Binding a charged and aromatic surface of an FAD-binding domain with a nanobody

The site posed a problem of mixed chemistry. On the target, an FAD-binding FR-type domain-containing protein from Cytophagales, arginines lay near an acidic side chain, while strand backbone and aromatic rings offered quite different partners. A nanobody had to accommodate charge, hydrogen bonding and shape together. All structures and binding outcomes described here were computed, not measured.

Target sequence: MSRFHKLKIKHIARETPDCVRVTLDVPAELRETFRFTQGQYLTFRRQHNGEELRRSYSLCSSPLDGEWQVAIKKVPDGRFSTLAVENLRAGEELEVMPPAGHFHTALPAANAT

Starting nanobody: QVKLEESGGGSVQTGGSLRLTCAASGRIVKIIDMGWFRQAPGKEREFVSGIRFADGLTGYADSVKGRFTISRDNAKNTVDLQMNSLKPEDTAIYYCAADIMLEEDGEGYIPDYWGQGTQVTVSS

Structure prediction before any mutation:
Amino acid sequence: MSRFHKLKIKHIARETPDCVRVTLDVPAELRETFRFTQGQYLTFRRQHNGEELRRSYSLCSSPLDGEWQVAIKKVPDGRFSTLAVENLRAGEELEVMPPAGHFHTALPAANAT
Amino acid sequence: QVKLEESGGGSVQTGGSLRLTCAASGRIVKIIDMGWFRQAPGKEREFVSGIRFADGLTGYADSVKGRFTISRDNAKNTVDLQMNSLKPEDTAIYYCAADIMLEEDGEGYIPDYWGQGTQVTVSS
């Protein structure tokens, strides 16, 4: 069963005032564990006011580029998305589960609808 | 919080048919995709078939095309796999898997969901 790994944020790009694209630094020893195909997603966890939050975001980079990127859009009252858009900075750590998604190869992945 | 439960496995002779069902239960916001993987003794788990709940788009492994048919029931949160013209090579434990979104605060979370597996045995 997959577990959470601490990964540093390599880069954050602000795509819009309410949306960031987060690039994770995946060290060489974890690159096989973090291999992905189009349509998979990452799951993050974080403590917030004594509660553990878990959220999943689609990988938006190509597996061929060797980059692990997710887009996070701030939603009203969204505790994780607000923290991501307003507070996360390059060099900080996130706890990230390896890429998941059972059917992305055989069925075209749909982004969150 | 969400549970996948397979049924319909068993033993059948070559050329026979079986129908597998997987039911998703619990706190379900949105089923994205559901389907089946299988694992034969000494082999890695392999994709068999999947279906997208929103539009019914299906996919099949080449080894089962034309013999297996997947369908879903949006109201019951189930998928069925009709397996016809069964061969000894189809012998395996069949696992249901699903990508099911939970939602909190308008934000999504997709845990890793697998059933416990159901044995299918096809004899000569």

Numbering is sequential along each chain and follows no antibody scheme. Every edit was made in the binder, and each variant was built from and compared with the best design so far, the incumbent.

With Gly35 to Pro and Glu107 to Tyr in place, the binder was predicted to underperform the incumbent severely. No reliable pose emerged. Glu107, in CDR3, had formed a salt bridge with target Arg55 and hydrogen bonds to the target backbone from Arg79 to Ser81. A neutral ring would probably replace these poorly, although proline may also have distorted the binder.

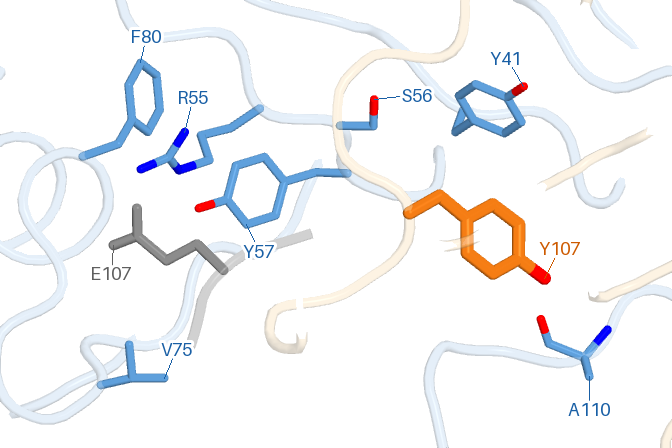
Glu107 to Tyr overlaid on the earlier pose near target Arg55 and Phe80, with the old side chain gray, the new one orange and target residues blue. Here and below, any dashes link polar atoms that lie close in one sampled model; the text follows the consensus of the predictions, so the two can differ.

Against the target, the form with Arg52 to Asn, Leu57 to Phe and Ile110 to Ser performed far worse in prediction, and could not be placed with confidence. The two CDR2 residues had rested against target Leu107 and Pro108, and Ile110 against target Tyr41 and Ser56. Disturbing both patches left the cause unresolved.

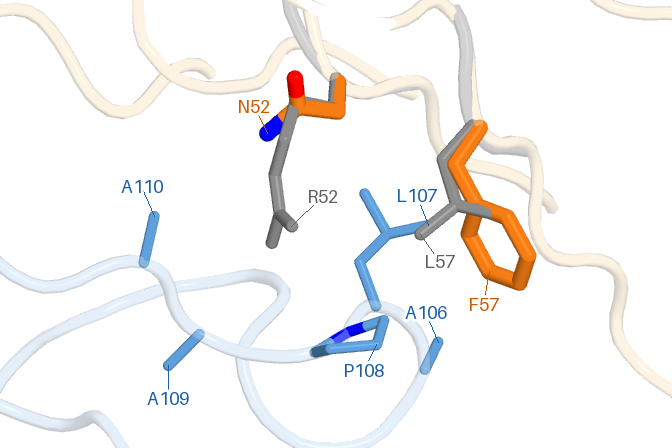
Arg52 to Asn and Leu57 to Phe overlaid on the earlier pose near target Leu107 and Pro108.

Computationally, the binder carrying Asp55 to Gly and Asp112 to Glu bound more favorably than the incumbent, and replaced it. Binder position 55 made no steady contact in either form. The longer Glu112 exchanged a hydrogen bond to target His102 for contact with both His102 and Ala100, while the backbone of binder Ile110 gained a hydrogen bond to target Tyr41. Added reach may have helped, but neither edit was tested alone.

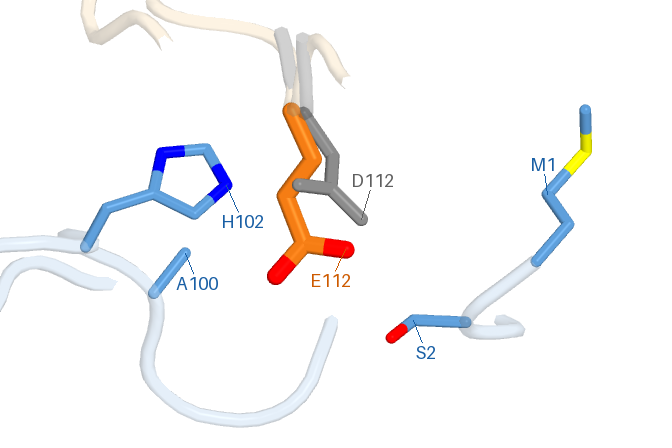
Asp112 to Glu beside target Ala100 and His102.

Together, Gly106 to Lys, Tyr109 to Asp and Ile110 to Asn sharply reduced predicted affinity, leaving no dependable pose. Tyr109 had lain against target Thr43 and Arg54, and Ile110 against target Tyr41 and Ser56. Smaller polar groups plausibly covered this strand surface less well, and the lysine added positive charge near an already basic region.

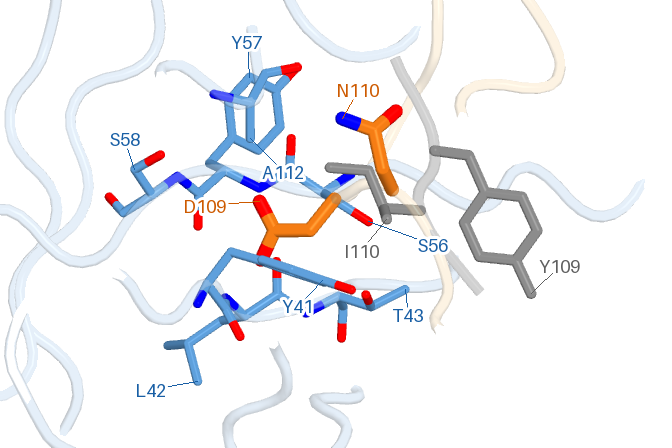
Tyr109 to Asp and Ile110 to Asn overlaid on the earlier pose near target Tyr41, Thr43 and Ser56.

Carrying Gly50 to Leu and Pro111 to Leu, the modelled complex appeared much less stable than the incumbent. Leu50 reached target Phe103, but binder Asp33 and Arg52 lost their contacts with target Leu107, and Arg52 its hydrogen bond to the target backbone at Pro108. Position 111 still only grazed target Tyr41. The added bulk in CDR2 may have displaced neighboring contacts.

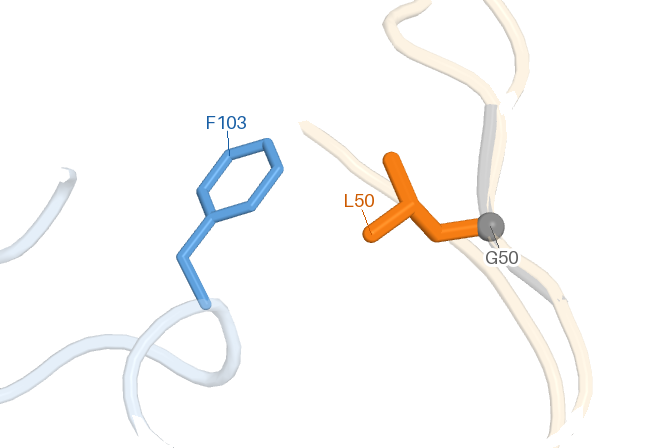
Gly50 to Leu beside target Phe103, with the old binder overlaid on the new pose.

Bearing Phe53 to Trp and Gly108 to Glu, the binder was predicted to bind far less strongly, with no trustworthy pose. Phe53 had made no steady contact, whereas Gly108 had formed a backbone-to-backbone hydrogen bond with target Ser56. So close an approach may leave little room for a side chain.

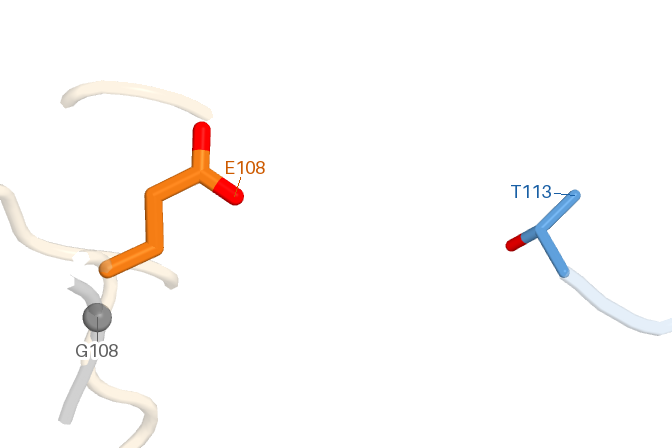
Gly108 to Glu shown with target Thr113.

With Arg52 to His and Asp105 to Ala in place, the binder fell far short of the incumbent in prediction. Alanine gave up the salt bridges to target Arg55 and Arg79, and His52 touched target Ala110 instead of Leu107 and Pro108. Leaving two arginines with one fewer acidic partner was probably costly, though the CDR2 edit could have contributed.

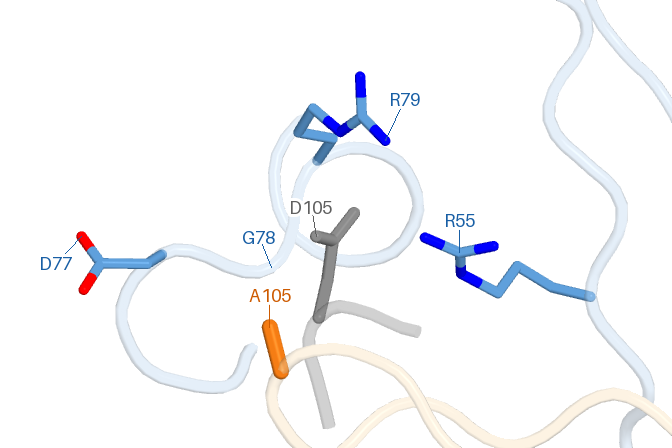
Asp105 to Ala beside target Arg55 and Arg79.

The form with Ile32 to Ser, Asp105 to Glu and Ile110 to Lys performed worse against the target in the model. Glu105 preserved both salt bridges, Lys110 still met target Tyr41 and Ser56, and position 32 lost only a marginal contact. Elsewhere, binder Ala97 and Ala98 lost their contacts with target His102, as did binder Leu57 with target Pro108. The local chemistry did not readily explain these losses.

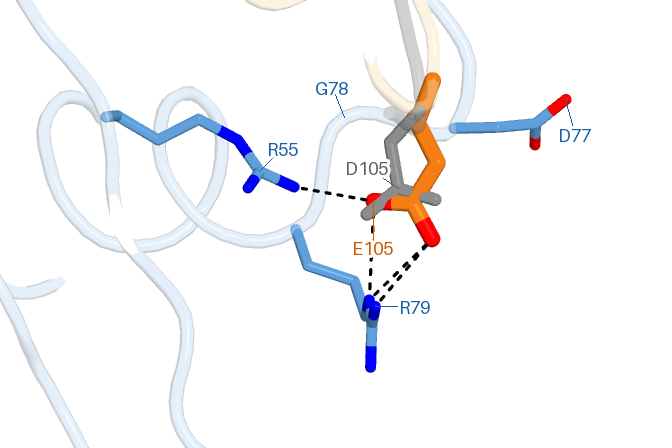
Asp105 to Glu beside target Arg55 and Arg79.

Computationally, the binder carrying Ala54 to Ser, Gly59 to Asp and Asp99 to Tyr compared favorably with the incumbent and succeeded it. The pose shifted. Tyr99 gave up the aspartate's hydrogen bonds to target His102 but spread across the target loop from Ala100 to Phe103, a surface plausibly suited to a broad ring. Asp59 hydrogen-bonded to target His104, binder Arg52 now engaged target His102, and Ser54 made no steady contact. The gain belonged to the edits jointly.

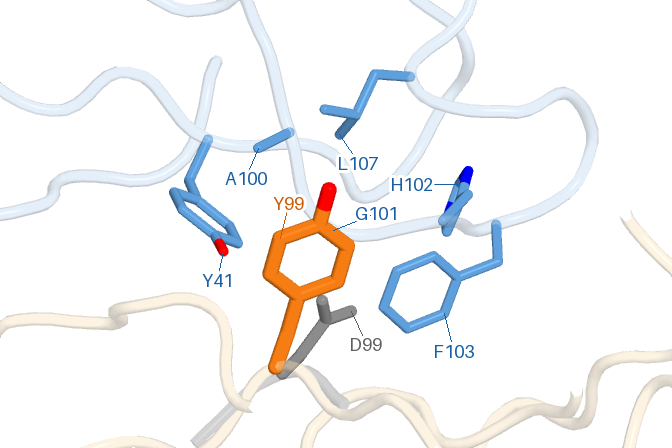
Asp99 to Tyr beside the target loop from Ala100 to Phe103.

Arg52 to Thr combined with Tyr109 to Thr greatly lowered predicted affinity, and the pose became uncertain. The short threonines probably could not reach the former partners, target His102 for Arg52 and target Thr43 and Arg54 for Tyr109.

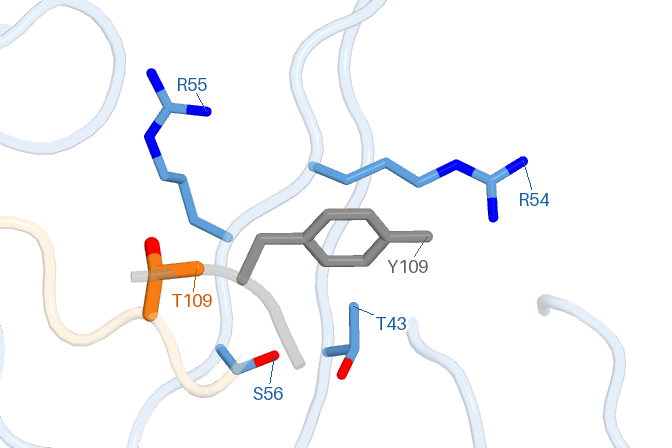
Tyr109 to Thr beside target Thr43, Arg54 and Arg55.

Carrying Met34 to Pro and Tyr99 to Arg, the complex appeared far less stable in prediction and had no well-defined arrangement. Arginine removed the ring lying along target Ala100 to Phe103. Met34 had only brushed target Phe103, but proline there may have strained the CDR1 backbone.

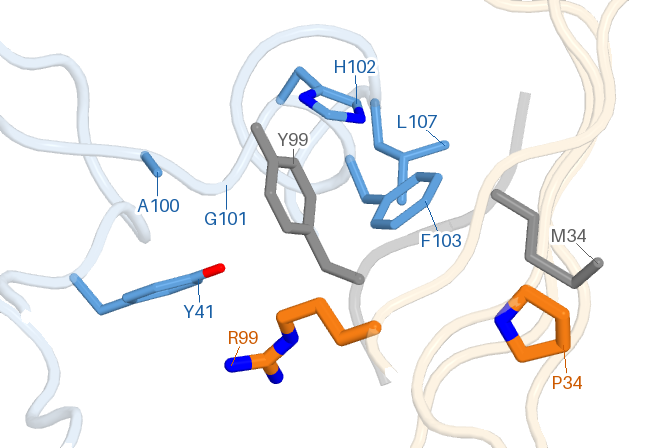
Tyr99 to Arg and Met34 to Pro near target Tyr41, His102 and Phe103.

Bearing Leu57 to Arg and Pro111 to Glu, the binder was predicted to bind more strongly and became the incumbent. Neither position made steady contact before or after, so any effect was presumably indirect. Binder Ile32 and Met101 gained contact with target Tyr41, and Ile32 also with target Gly101. Meanwhile, binder Tyr109 left target Thr43 and Arg54, and binder Ile110 lost its hydrogen bond to target Tyr41. Releasing the proline may have let CDR3 settle differently.

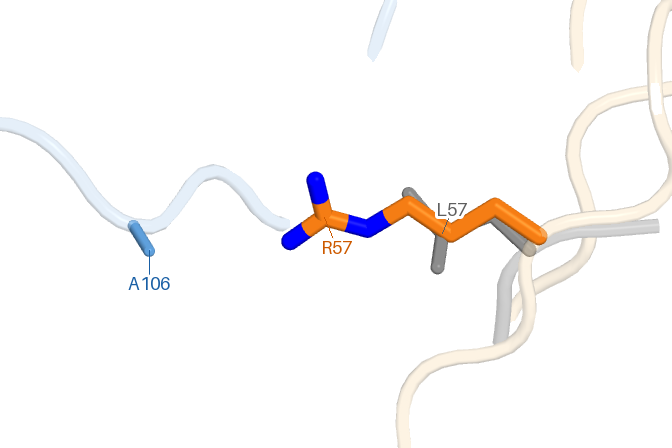
Leu57 to Arg shown with target Ala106.

With Tyr99 to Leu and Tyr109 to Phe in place, the binder was expected to underperform the incumbent. Leu99 retained target Ala100 and Gly101 but no longer reached His102 or Phe103, whereas Phe109 kept target Arg55 and added Arg54. Reduced coverage of the loop seemed the likelier cause.

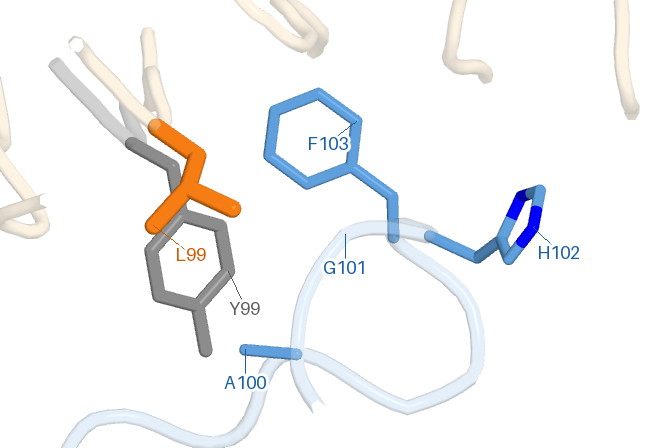
Tyr99 to Leu beside the target loop from Ala100 to Phe103.

Against the target, the form with Asp59 to Pro, Tyr99 to Phe and Tyr109 to Asp performed far worse in prediction, without a credible pose. Phe99 preserved the ring, but Asp109 removed the one resting on target Arg55, and proline constrained a position that by then scarcely met target His104. The result therefore did not establish a need for the Tyr99 hydroxyl.

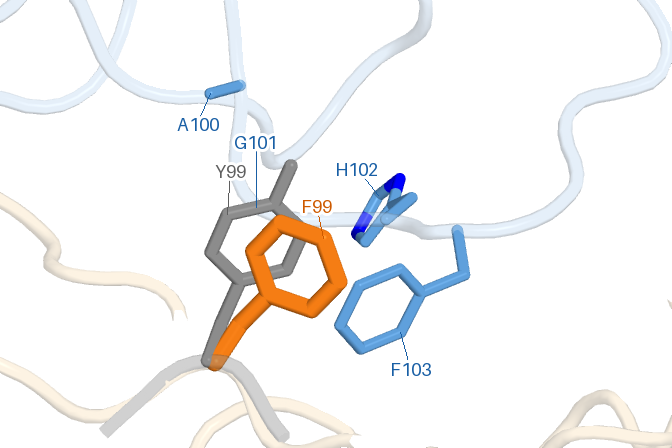
Tyr99 to Phe overlaid on the earlier pose near target His102 and Phe103.

Computationally, the binder carrying Tyr99 to His, Gly106 to Trp and Glu107 to His bound much less favorably, and its placement was unreliable. Position 99 received a smaller ring, and tryptophan added bulk near target Val75. As with the earlier tyrosine, His107 removed the carboxylate that had joined target Arg55 to the backbone at Arg79 to Ser81, a plausible shared cause.

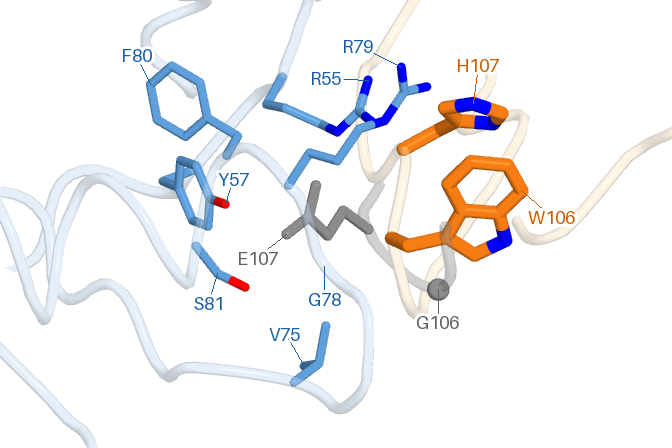
Glu107 to His and Gly106 to Trp overlaid on the earlier pose near target Arg55, Val75 and Ser81.

Asp33 to Asn together with Glu112 to Asp markedly reduced predicted affinity. The hydrogen bond from binder position 33 moved from the target backbone at Phe103 to that at Gly101. Asp112 left target Phe103 for target Pro108 and a salt bridge with target Arg3, and binder Arg52 lost its close contact with target His102. Two conservative edits had apparently altered the fit against this loop.

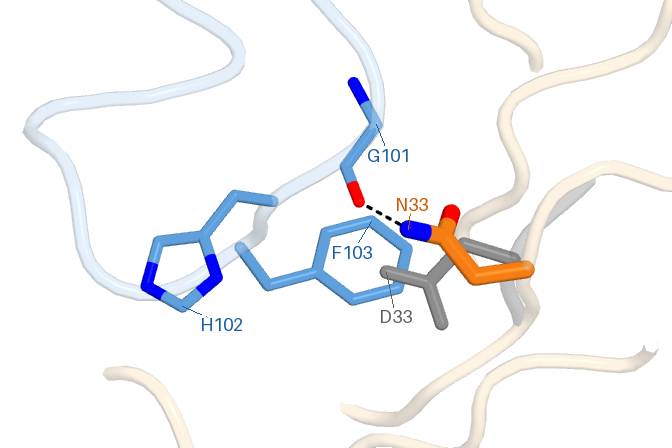
Asp33 to Asn beside target Gly101, His102 and Phe103.

Carrying Arg52 to Gln and Glu104 to Asp, the modelled complex appeared about as stable as the incumbent, which was retained. Gln52 kept the hydrogen bond to target His102, suggesting that a long polar side chain sufficed without a charge. Asp104 preserved the salt bridges to target Arg55 and Arg79 and remained near the like charge of target Glu51.

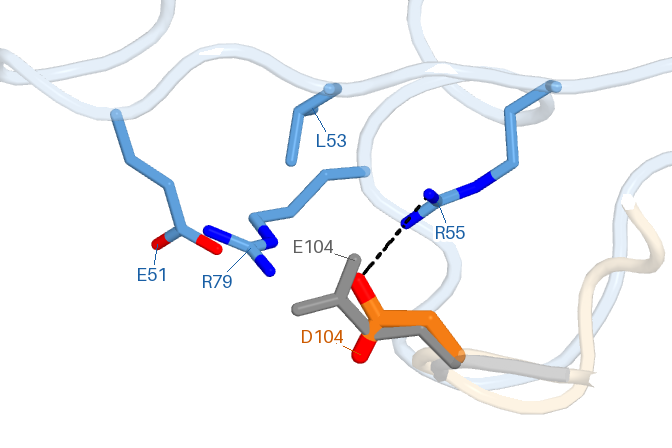
Glu104 to Asp beside target Glu51, Arg55 and Arg79.

The best design overall was the variant that introduced Arg57 and Glu111, having inherited Gly55, Glu112, Ser54, Asp59 and Tyr99. It was predicted to bind far better than the starting nanobody, through a confidently modelled interface.

Final sequence: QVKLEESGGGSVQTGGSLRLTCAASGRIVKIIDMGWFRQAPGKEREFVSGIRFSGGRTDYADSVKGRFTISRDNAKNTVDLQMNSLKPEDTAIYYCAAYIMLEEDGEGYIEEYWGQGTQVTVSS

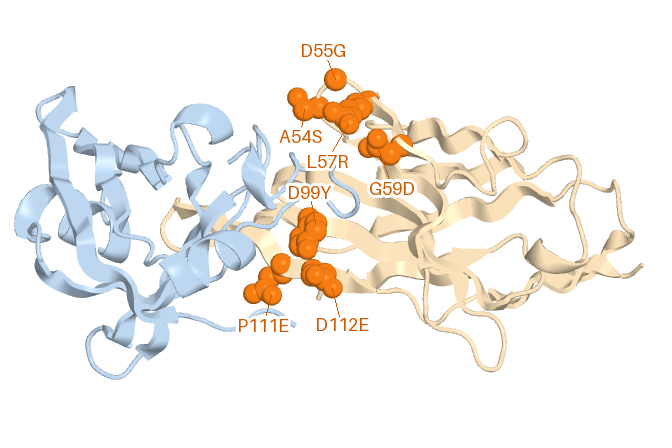
The final complex, with the target pale blue, the binder pale orange and side chains differing from the start as orange spheres.

The predictions favored an acidic CDR3 facing target Arg55 and Arg79, with either Asp or Glu at binder position 104, a carboxylate at 105, and Glu107 also engaging the target backbone. Beside these, they favored Gly108 against target Ser56, an aromatic ring at 109, and nonpolar Ile32, Met101 and Ile110 around target Tyr41. The target loop from Ala100 to Phe103 was best served by binder Tyr99, Asp33 and Glu112, with Arg or Gln at 52. The changes to avoid were removal of the CDR3 acids, bulk at binder glycines 50, 106 and 108, small polar residues at 109 and 110, and new prolines in CDR1 or CDR2. Because every variant combined edits, these preferences remain inferences for any single position.